User: The target is an SRPBCC domain-containing protein from Myxococcota, possibly a single domain of it: MELRTEIEISAPPAAVWEVLTDFARYPEWNPFLVEVQGSPKVGGELRVAVSPPDSREYHLLATLVTYEPQRELRWRGKWGASFLLEGEHFFRLVAVDVDRTRVIHGEDFRGVLVRFLGRKLTLVARGFVFMNQALKRRVESGLRSSQGAASAAASP

The starting minibinder is: MSEREREVLARLSPDQRERFFRLKAKLKESYAKAKRGGEPFRLSSELRRELVSFLEDIRNSNDDDDFDFLYDVIDNATSVMQ

Computed backbone of the complex, before any changes:
């Protein structure tokens, strides 16, 4: 089963990719994936903290499955037993034009518990939408701590 | 066991409560056994059918909040997330 959302960001794919792959900064902007730690190497382990709306925070181990710069980021979440419920979380970047990127943000679910997701799927979808909107704001503002730090350094 | 778990379980029929505890115990045991053996966790056909039958019964006979709660408890029986 696939959950899929989209958002268009007024920025080139490189700018979107830079924010998406800067895992250390996720706690600054991401209301859904509140923390991601690990190496951006295929086969590498990621530790992911997920905060769905109206839910407790979940911690899981994931494996990076796809890392194609400016095109696709994908990881597979491991919940104790992959047979019950497993998810592959993904972002695909599609250049609409030079300064506009369509981000396809989704998850592929597998396992015996998938057919019973029901209302949980709605809450997860809301989480994706919140993250998409936050990603758009972060990228389009062009604001990084470096911009504020550069201005502060220029006016001592 | 949390107060919320007690309240949810109290809304189940005696048969449903018995099936819940049995299913949870079987899942925990199967997971622990696979972990000790260094093997991937696998559901037997019987355990899979029991799990699906229980969740279908609960979804049809209980409200969505109680169903979602029991779903999470069962999912956590095979996960060591704290």
């Amino acid at each position: 089963m696939e959950l899929r959302t989209e958002i268009e960001i007024s920025a080139p794919p490189a700018a979107v990719w830079e924010v998406l792959t800067d895992f250390a900064r996720y706690p600054e902007w991401n209301p859904f994936l509140v923390e991601v730690q690990g190496s951006p190497k295929v086969g590498g382990e990621l530790r992911v903290a997920v905060s769905p709306p109206d839910s407790r925070e979940y911690h899981l181990l994931a494996t990076l499955v796809t890392y194609e710069p400016q095109r696709e980021l994908r990881w597979r979440g491991k919940w104790g037993a992959s047979f019950l419920l497993e998810g592959e979380h993904f972002f695909r970047l599609v250049a609409v034009d030079v300064d506009r990127t369509r981000v396809i943000h989704g998850e592929d679910f597998r396992g015996v518990l998938v057919r019973f997701l029901g209302r949980k799927l709605t809450l997860v979808a809301r989480g994706f939408v919140f993250m998409n909107q936050a990603l758009k704001r972060r990228v389009e503002s062009g604001l990084r701590s470096s911009q504020g730090a550069a201005s502060a350094a220029a006016s001592p | 066991m949390s107060e919320r778990e007690r309240e949810v379980l109290a809304r189940l029929s005696p048969d449903q409560r018995e099936r819940f505890f049995r299913l949870k115990a079987k899942l925990k045991e199967s997971y622990a056994k696979a972990k000790r053996g260094g093997e991937p966790f696998r559901l037997s056909s019987e355990l899979r059918r029991e799990l699906v039958s229980f969740l279908e019964d609960i979804r049809n006979s209980n409200d969505d909040d109680d169903f979602d709660f029991l779903y999470d408890v069962i999912d956590n029986a095979t996960s060591v997330m704290q």

Where do they meet?

Model: The binder's helices 3 and 4 cover a hydrophobic patch around target V112, L113 and F116. Beside it, binder E56, D65, D68 and D72 form salt bridges with target R115, R119 and K120. Every structure and outcome here is a computer prediction, with nothing measured.

User: What does F67M+Y71R do in the binder's helix 4?

Model: Predicted binding stays about the same. The pose shifts, and M67 reaches target L117 and K120 as well as F116. R71 trades tyrosine's contacts for target W79 but sits near the like-charged K120. Gains and losses may cancel, and the starting design remains the current lead.

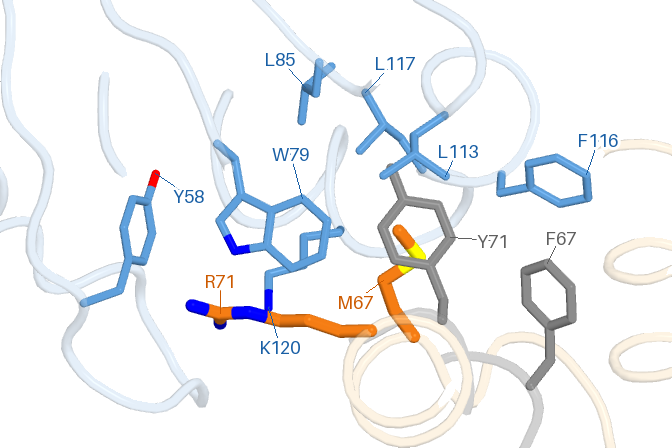
F67M+Y71R near target W79, F116 and K120, with old side chains gray, new ones orange and target residues blue. These views use one predicted model apiece and draw its polar contacts as dashes; a bond that most other predictions lack is treated as absent in the text.

User: And E56T+D68K?

Model: This mutant is predicted to weaken binding, and it has no reliable pose. It removes the acids paired with target R115 and R119, and a lysine would plausibly be repelled by that basic surface.

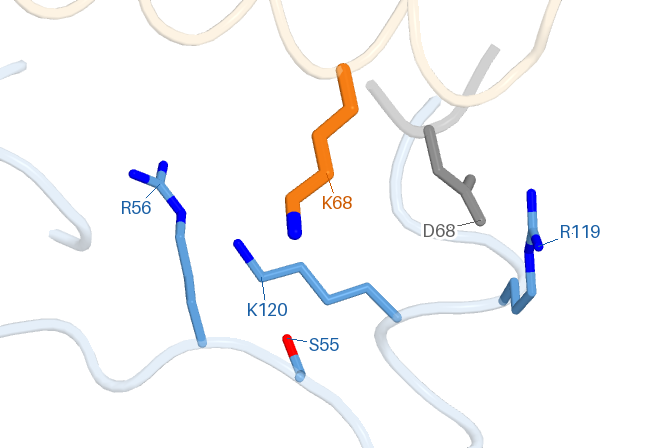
D68K near target R119 and K120.

User: What about E56M+D72S?

Model: Binding is predicted to weaken, again without a dependable pose. Neither neutral replacement can keep the salt bridges to target R115 and K120, which suggests that at least one of these acids matters.

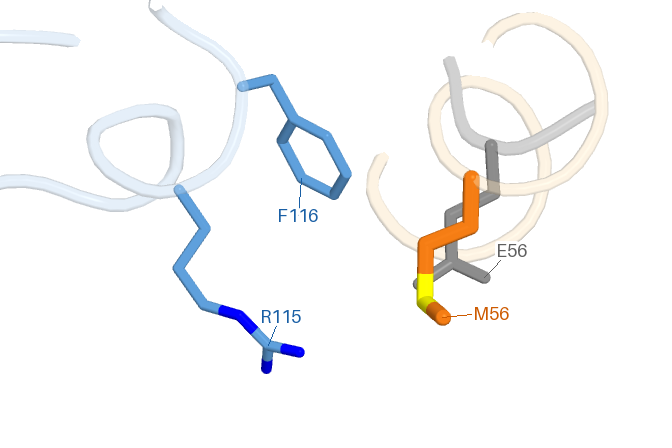
E56M near target R115 and F116.

User: How does Y31E fare in helix 2?

Model: It leaves predicted binding essentially unchanged. Neither side chain touches the target consistently, so the swap is not kept.

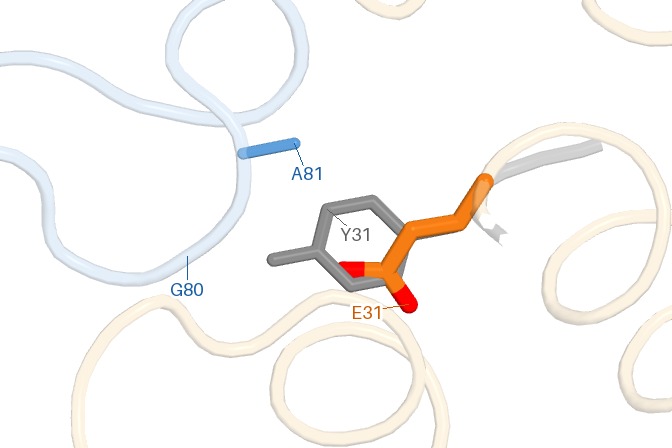
Y31E with target G80 and A81.

User: And L55Q+E56Q in helix 3?

Model: The pair is predicted to weaken binding, leaving the pose uncertain. Glutamine puts a polar group where leucine meets target F116 and removes the charge facing target R115. Either could be responsible.

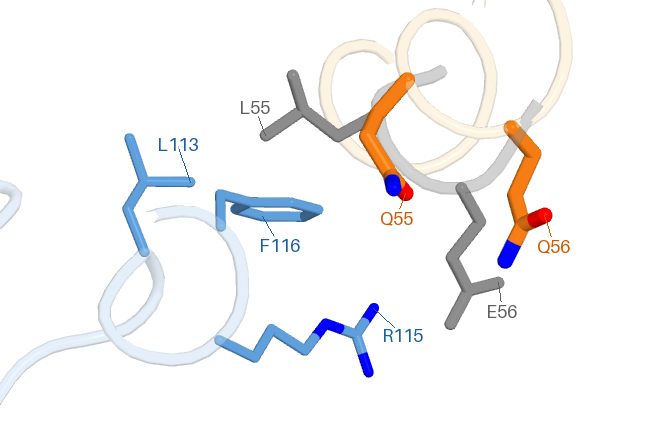
L55Q+E56Q near target L113, R115 and F116.

User: What happens with R59K+D68E, which preserves both charges?

Model: There is little predicted change. K59 loses arginine's hydrogen bond to the target's R115 backbone and only grazes F116. E68 still pairs with target R119, though it lets go of K120. The current lead stands.

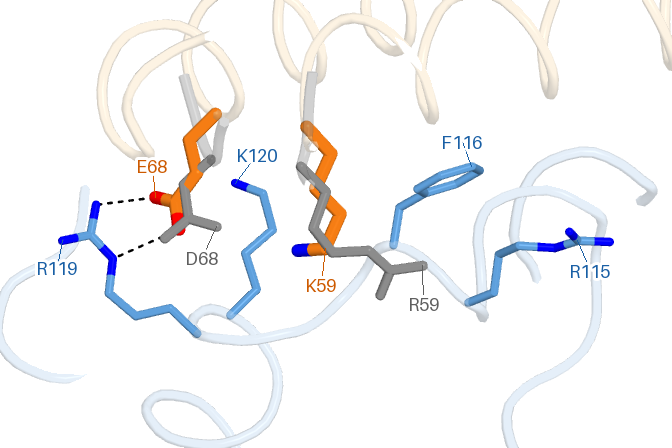
R59K+D68E near target R115, F116, R119 and K120.

User: And Y71F+M81E in helix 4?

Model: Predicted binding holds level, and neither swap is kept. F71 still lies against target L113, F116 and K120, so tyrosine's hydrogen bond to the L113 backbone seems dispensable. Binder position 81 has no lasting contact either way.

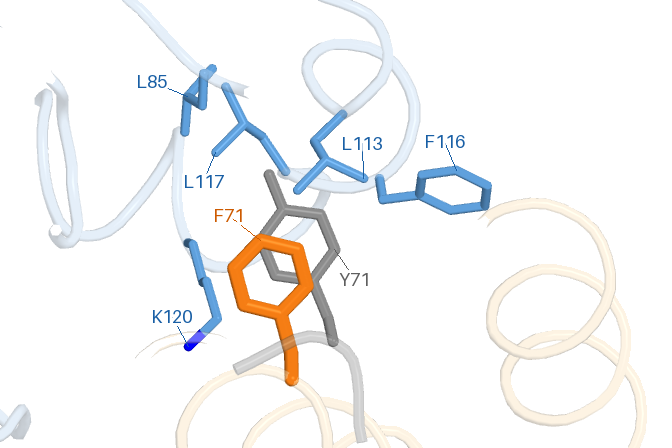
Y71F near target L113, F116 and K120.

User: What about R22H+M81A?

Model: The prediction hardly moves. Neither position engages the target steadily, and binder L51 slips off target V112 and L113 at no evident cost. The starting design is still the current lead.

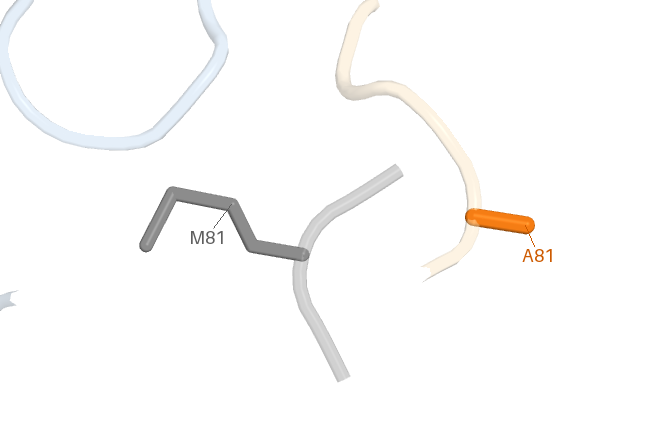
M81A, with the old binder laid onto the new pose and no target residue close enough to draw.

User: And E56D+Y71F?

Model: This mutant is predicted to strengthen binding and becomes the current lead. The shorter D56 retains both the salt bridge to target R115 and the contact with F116, while F71 adds target L85 to its neighbours. A snugger fit may explain the gain, but neither swap is tested alone.

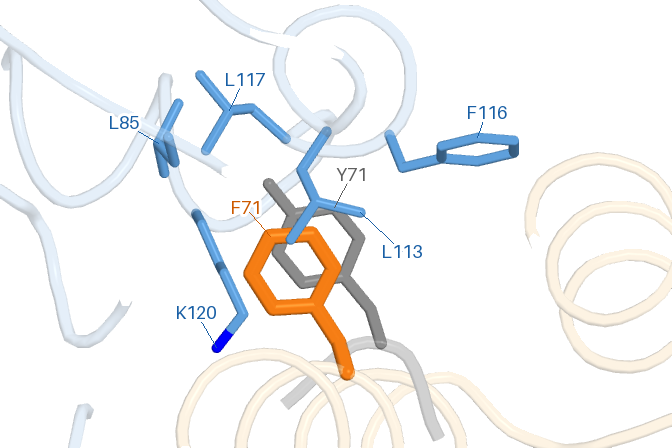
Y71F near target L85, L113, F116 and K120.

User: From there, what does L43I+D56F do?

Model: It is predicted to weaken binding sharply, with no trustworthy pose. Phenylalanine cannot form a salt bridge with target R115, and isoleucine reshapes the loop residue that meets target L84 and V112. Their effects can't be separated.

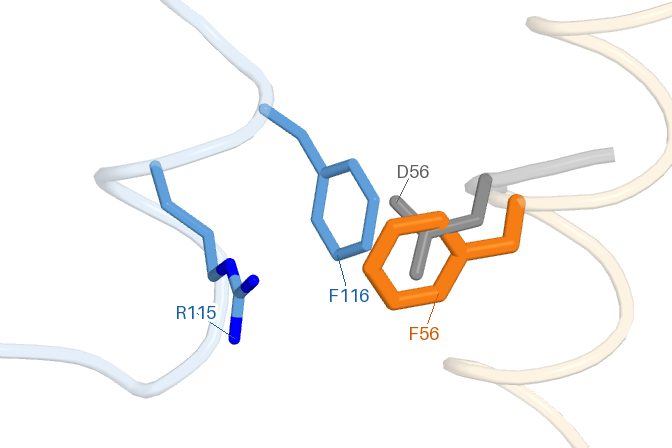
D56F near target R115 and F116.

User: And F71H+S79V in helix 4?

Model: These swaps are predicted to weaken binding, and the pose is unresolved. Polar histidine probably suits target L85, L113 and F116 less well than phenylalanine. Binder S79 only brushes target G80 and A81, though valine there could also contribute.

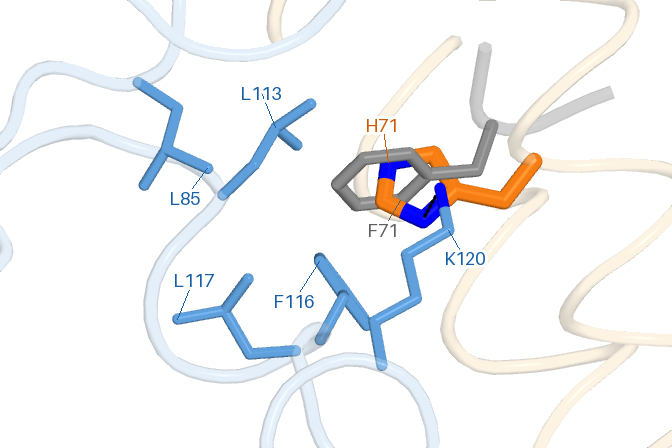
F71H near target L85, L113 and F116.

User: How about L43I+L55W?

Model: Binding is predicted to weaken greatly, and no convincing pose emerges. Tryptophan may be too bulky for leucine's place against target F116. However, both mutants containing L43I drop steeply, so the loop swap is also suspect.

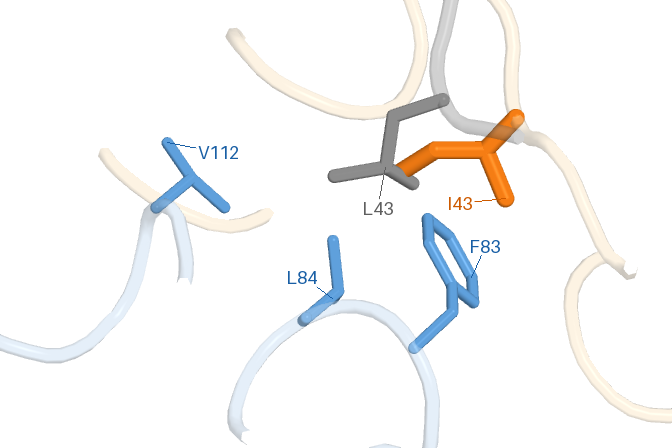
L43I near target F83, L84 and V112.

User: And Y31I?

Model: Predicted binding is much the same, so the current lead stays. Position 31 still makes no steady contact. A backbone hydrogen bond appears between binder T78 and target A81, without apparent benefit.

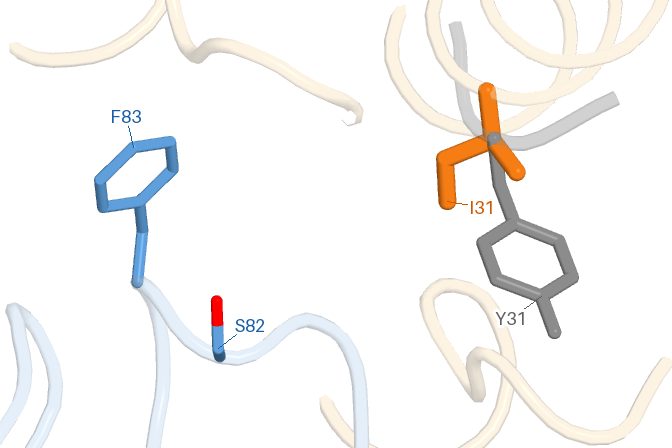
Y31I with target S82 and F83.

User: What does R59F do in helix 3?

Model: It is predicted to strengthen binding substantially, giving a new current lead. R59 touches target F116 but lies close to the positive R115. Phenylalanine keeps the F116 contact and presumably relieves that repulsion. The pose also shifts: binder L43 and L51 reach target F83, V52 moves from F116 to V112, and D68 leaves R119.

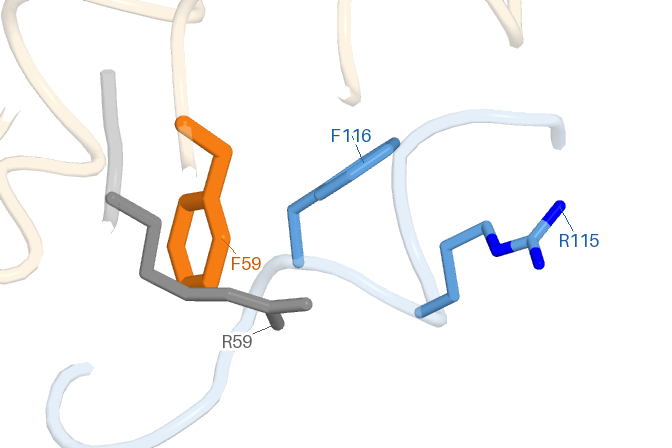
R59F near target R115 and F116.

User: And D68E on this background?

Model: The swap is predicted to weaken binding severely, with no well-defined pose. In the current lead, D68 forms salt bridges with target R56 and K120 and a hydrogen bond with target Y58. Glutamate's extra carbon probably misplaces the charge in this network. Its earlier tolerance, alongside R59K, comes from a pose with different partners.

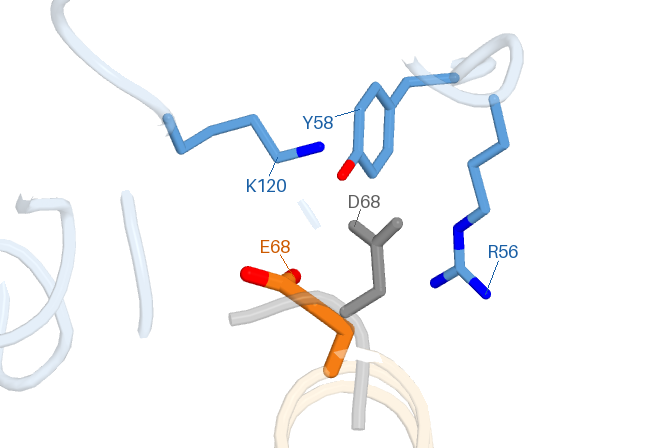
D68E laid onto the earlier design's pose, near target R56, Y58 and K120.

User: What about R48K+T78V?

Model: Together they are predicted to weaken binding. K48 in helix 3 still touches target V112, and V78 in helix 4 still touches F83. Only binder V52's contact with V112 is lost, so the contacts explain little.

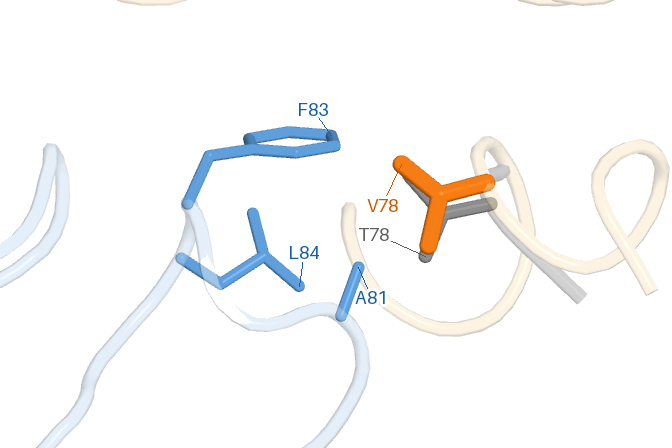
T78V near target A81, F83 and L84.

User: And L51I+N76E?

Model: This pair is predicted to strengthen binding and becomes the current lead. I51 in helix 3 keeps target F83 but gives up V112, while position 76 has no steady contact before or after. The contacts don't account for the gain, although added negative charge might suit this basic site.

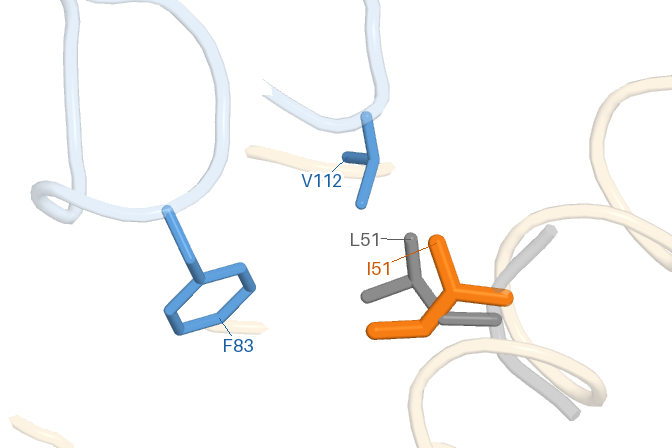
L51I near target F83 and V112.

User: What does V52Y+F59R do?

Model: It is predicted to weaken binding markedly. Y52 spreads from target R115 onto V112 and F116, and R59 still touches F116, but the pose shifts. Binder D65 and D68 pair with target R119, while L43 loses F83 and F67 loses L113 and L117. Restoring arginine plausibly undoes the earlier gain, though tyrosine's bulk may contribute.

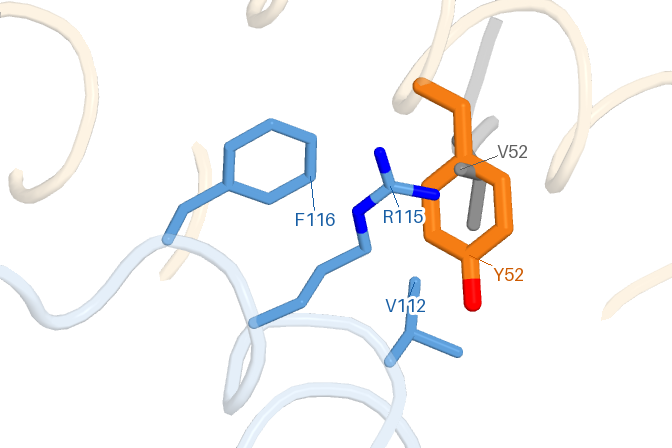
V52Y near target V112, R115 and F116.

User: Which design comes out best overall?

Model: The one carrying L51I+E56D+R59F+Y71F+N76E, which has a confidently modelled interface and is predicted to bind far more strongly than the start: MSEREREVLARLSPDQRERFFRLKAKLKESYAKAKRGGEPFRLSSELRREIVSFLDDIFNSNDDDDFDFLFDVIDEATSVMQ

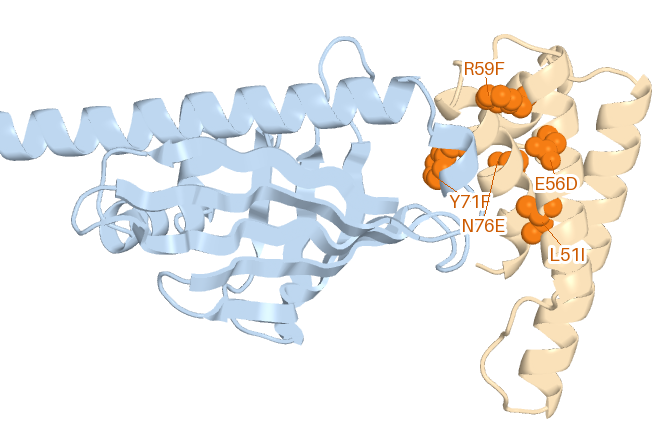
The final complex, with the target pale blue, the binder pale orange and side chains that differ from the start as orange spheres.

User: So what does this target want from a binder?

Model: The predictions favor a hydrophobic face with well-placed acids at its edge. Binder L55, F59, F67 and L70 surround target F116, with phenylalanine preferred over arginine at 59. Binder F71 and I74 cover target L113, and F41, L43 and I51 gather around target F83. Among the acids, binder D56 pairs with target R115, D68 with target R56 and K120, and D72 with target R56. In this pose, position 68 needs the short aspartate.

The predictions argue against positive charge at binder 59 or 68 and against glutamate at 68 in the final pose. Losing the acid at 56, putting glutamine or tryptophan at 55, or using histidine at 71 or isoleucine at 43 also looks unfavorable, though that evidence comes only from paired swaps. Positions 22 and 31 make no steady contact and appear to matter little.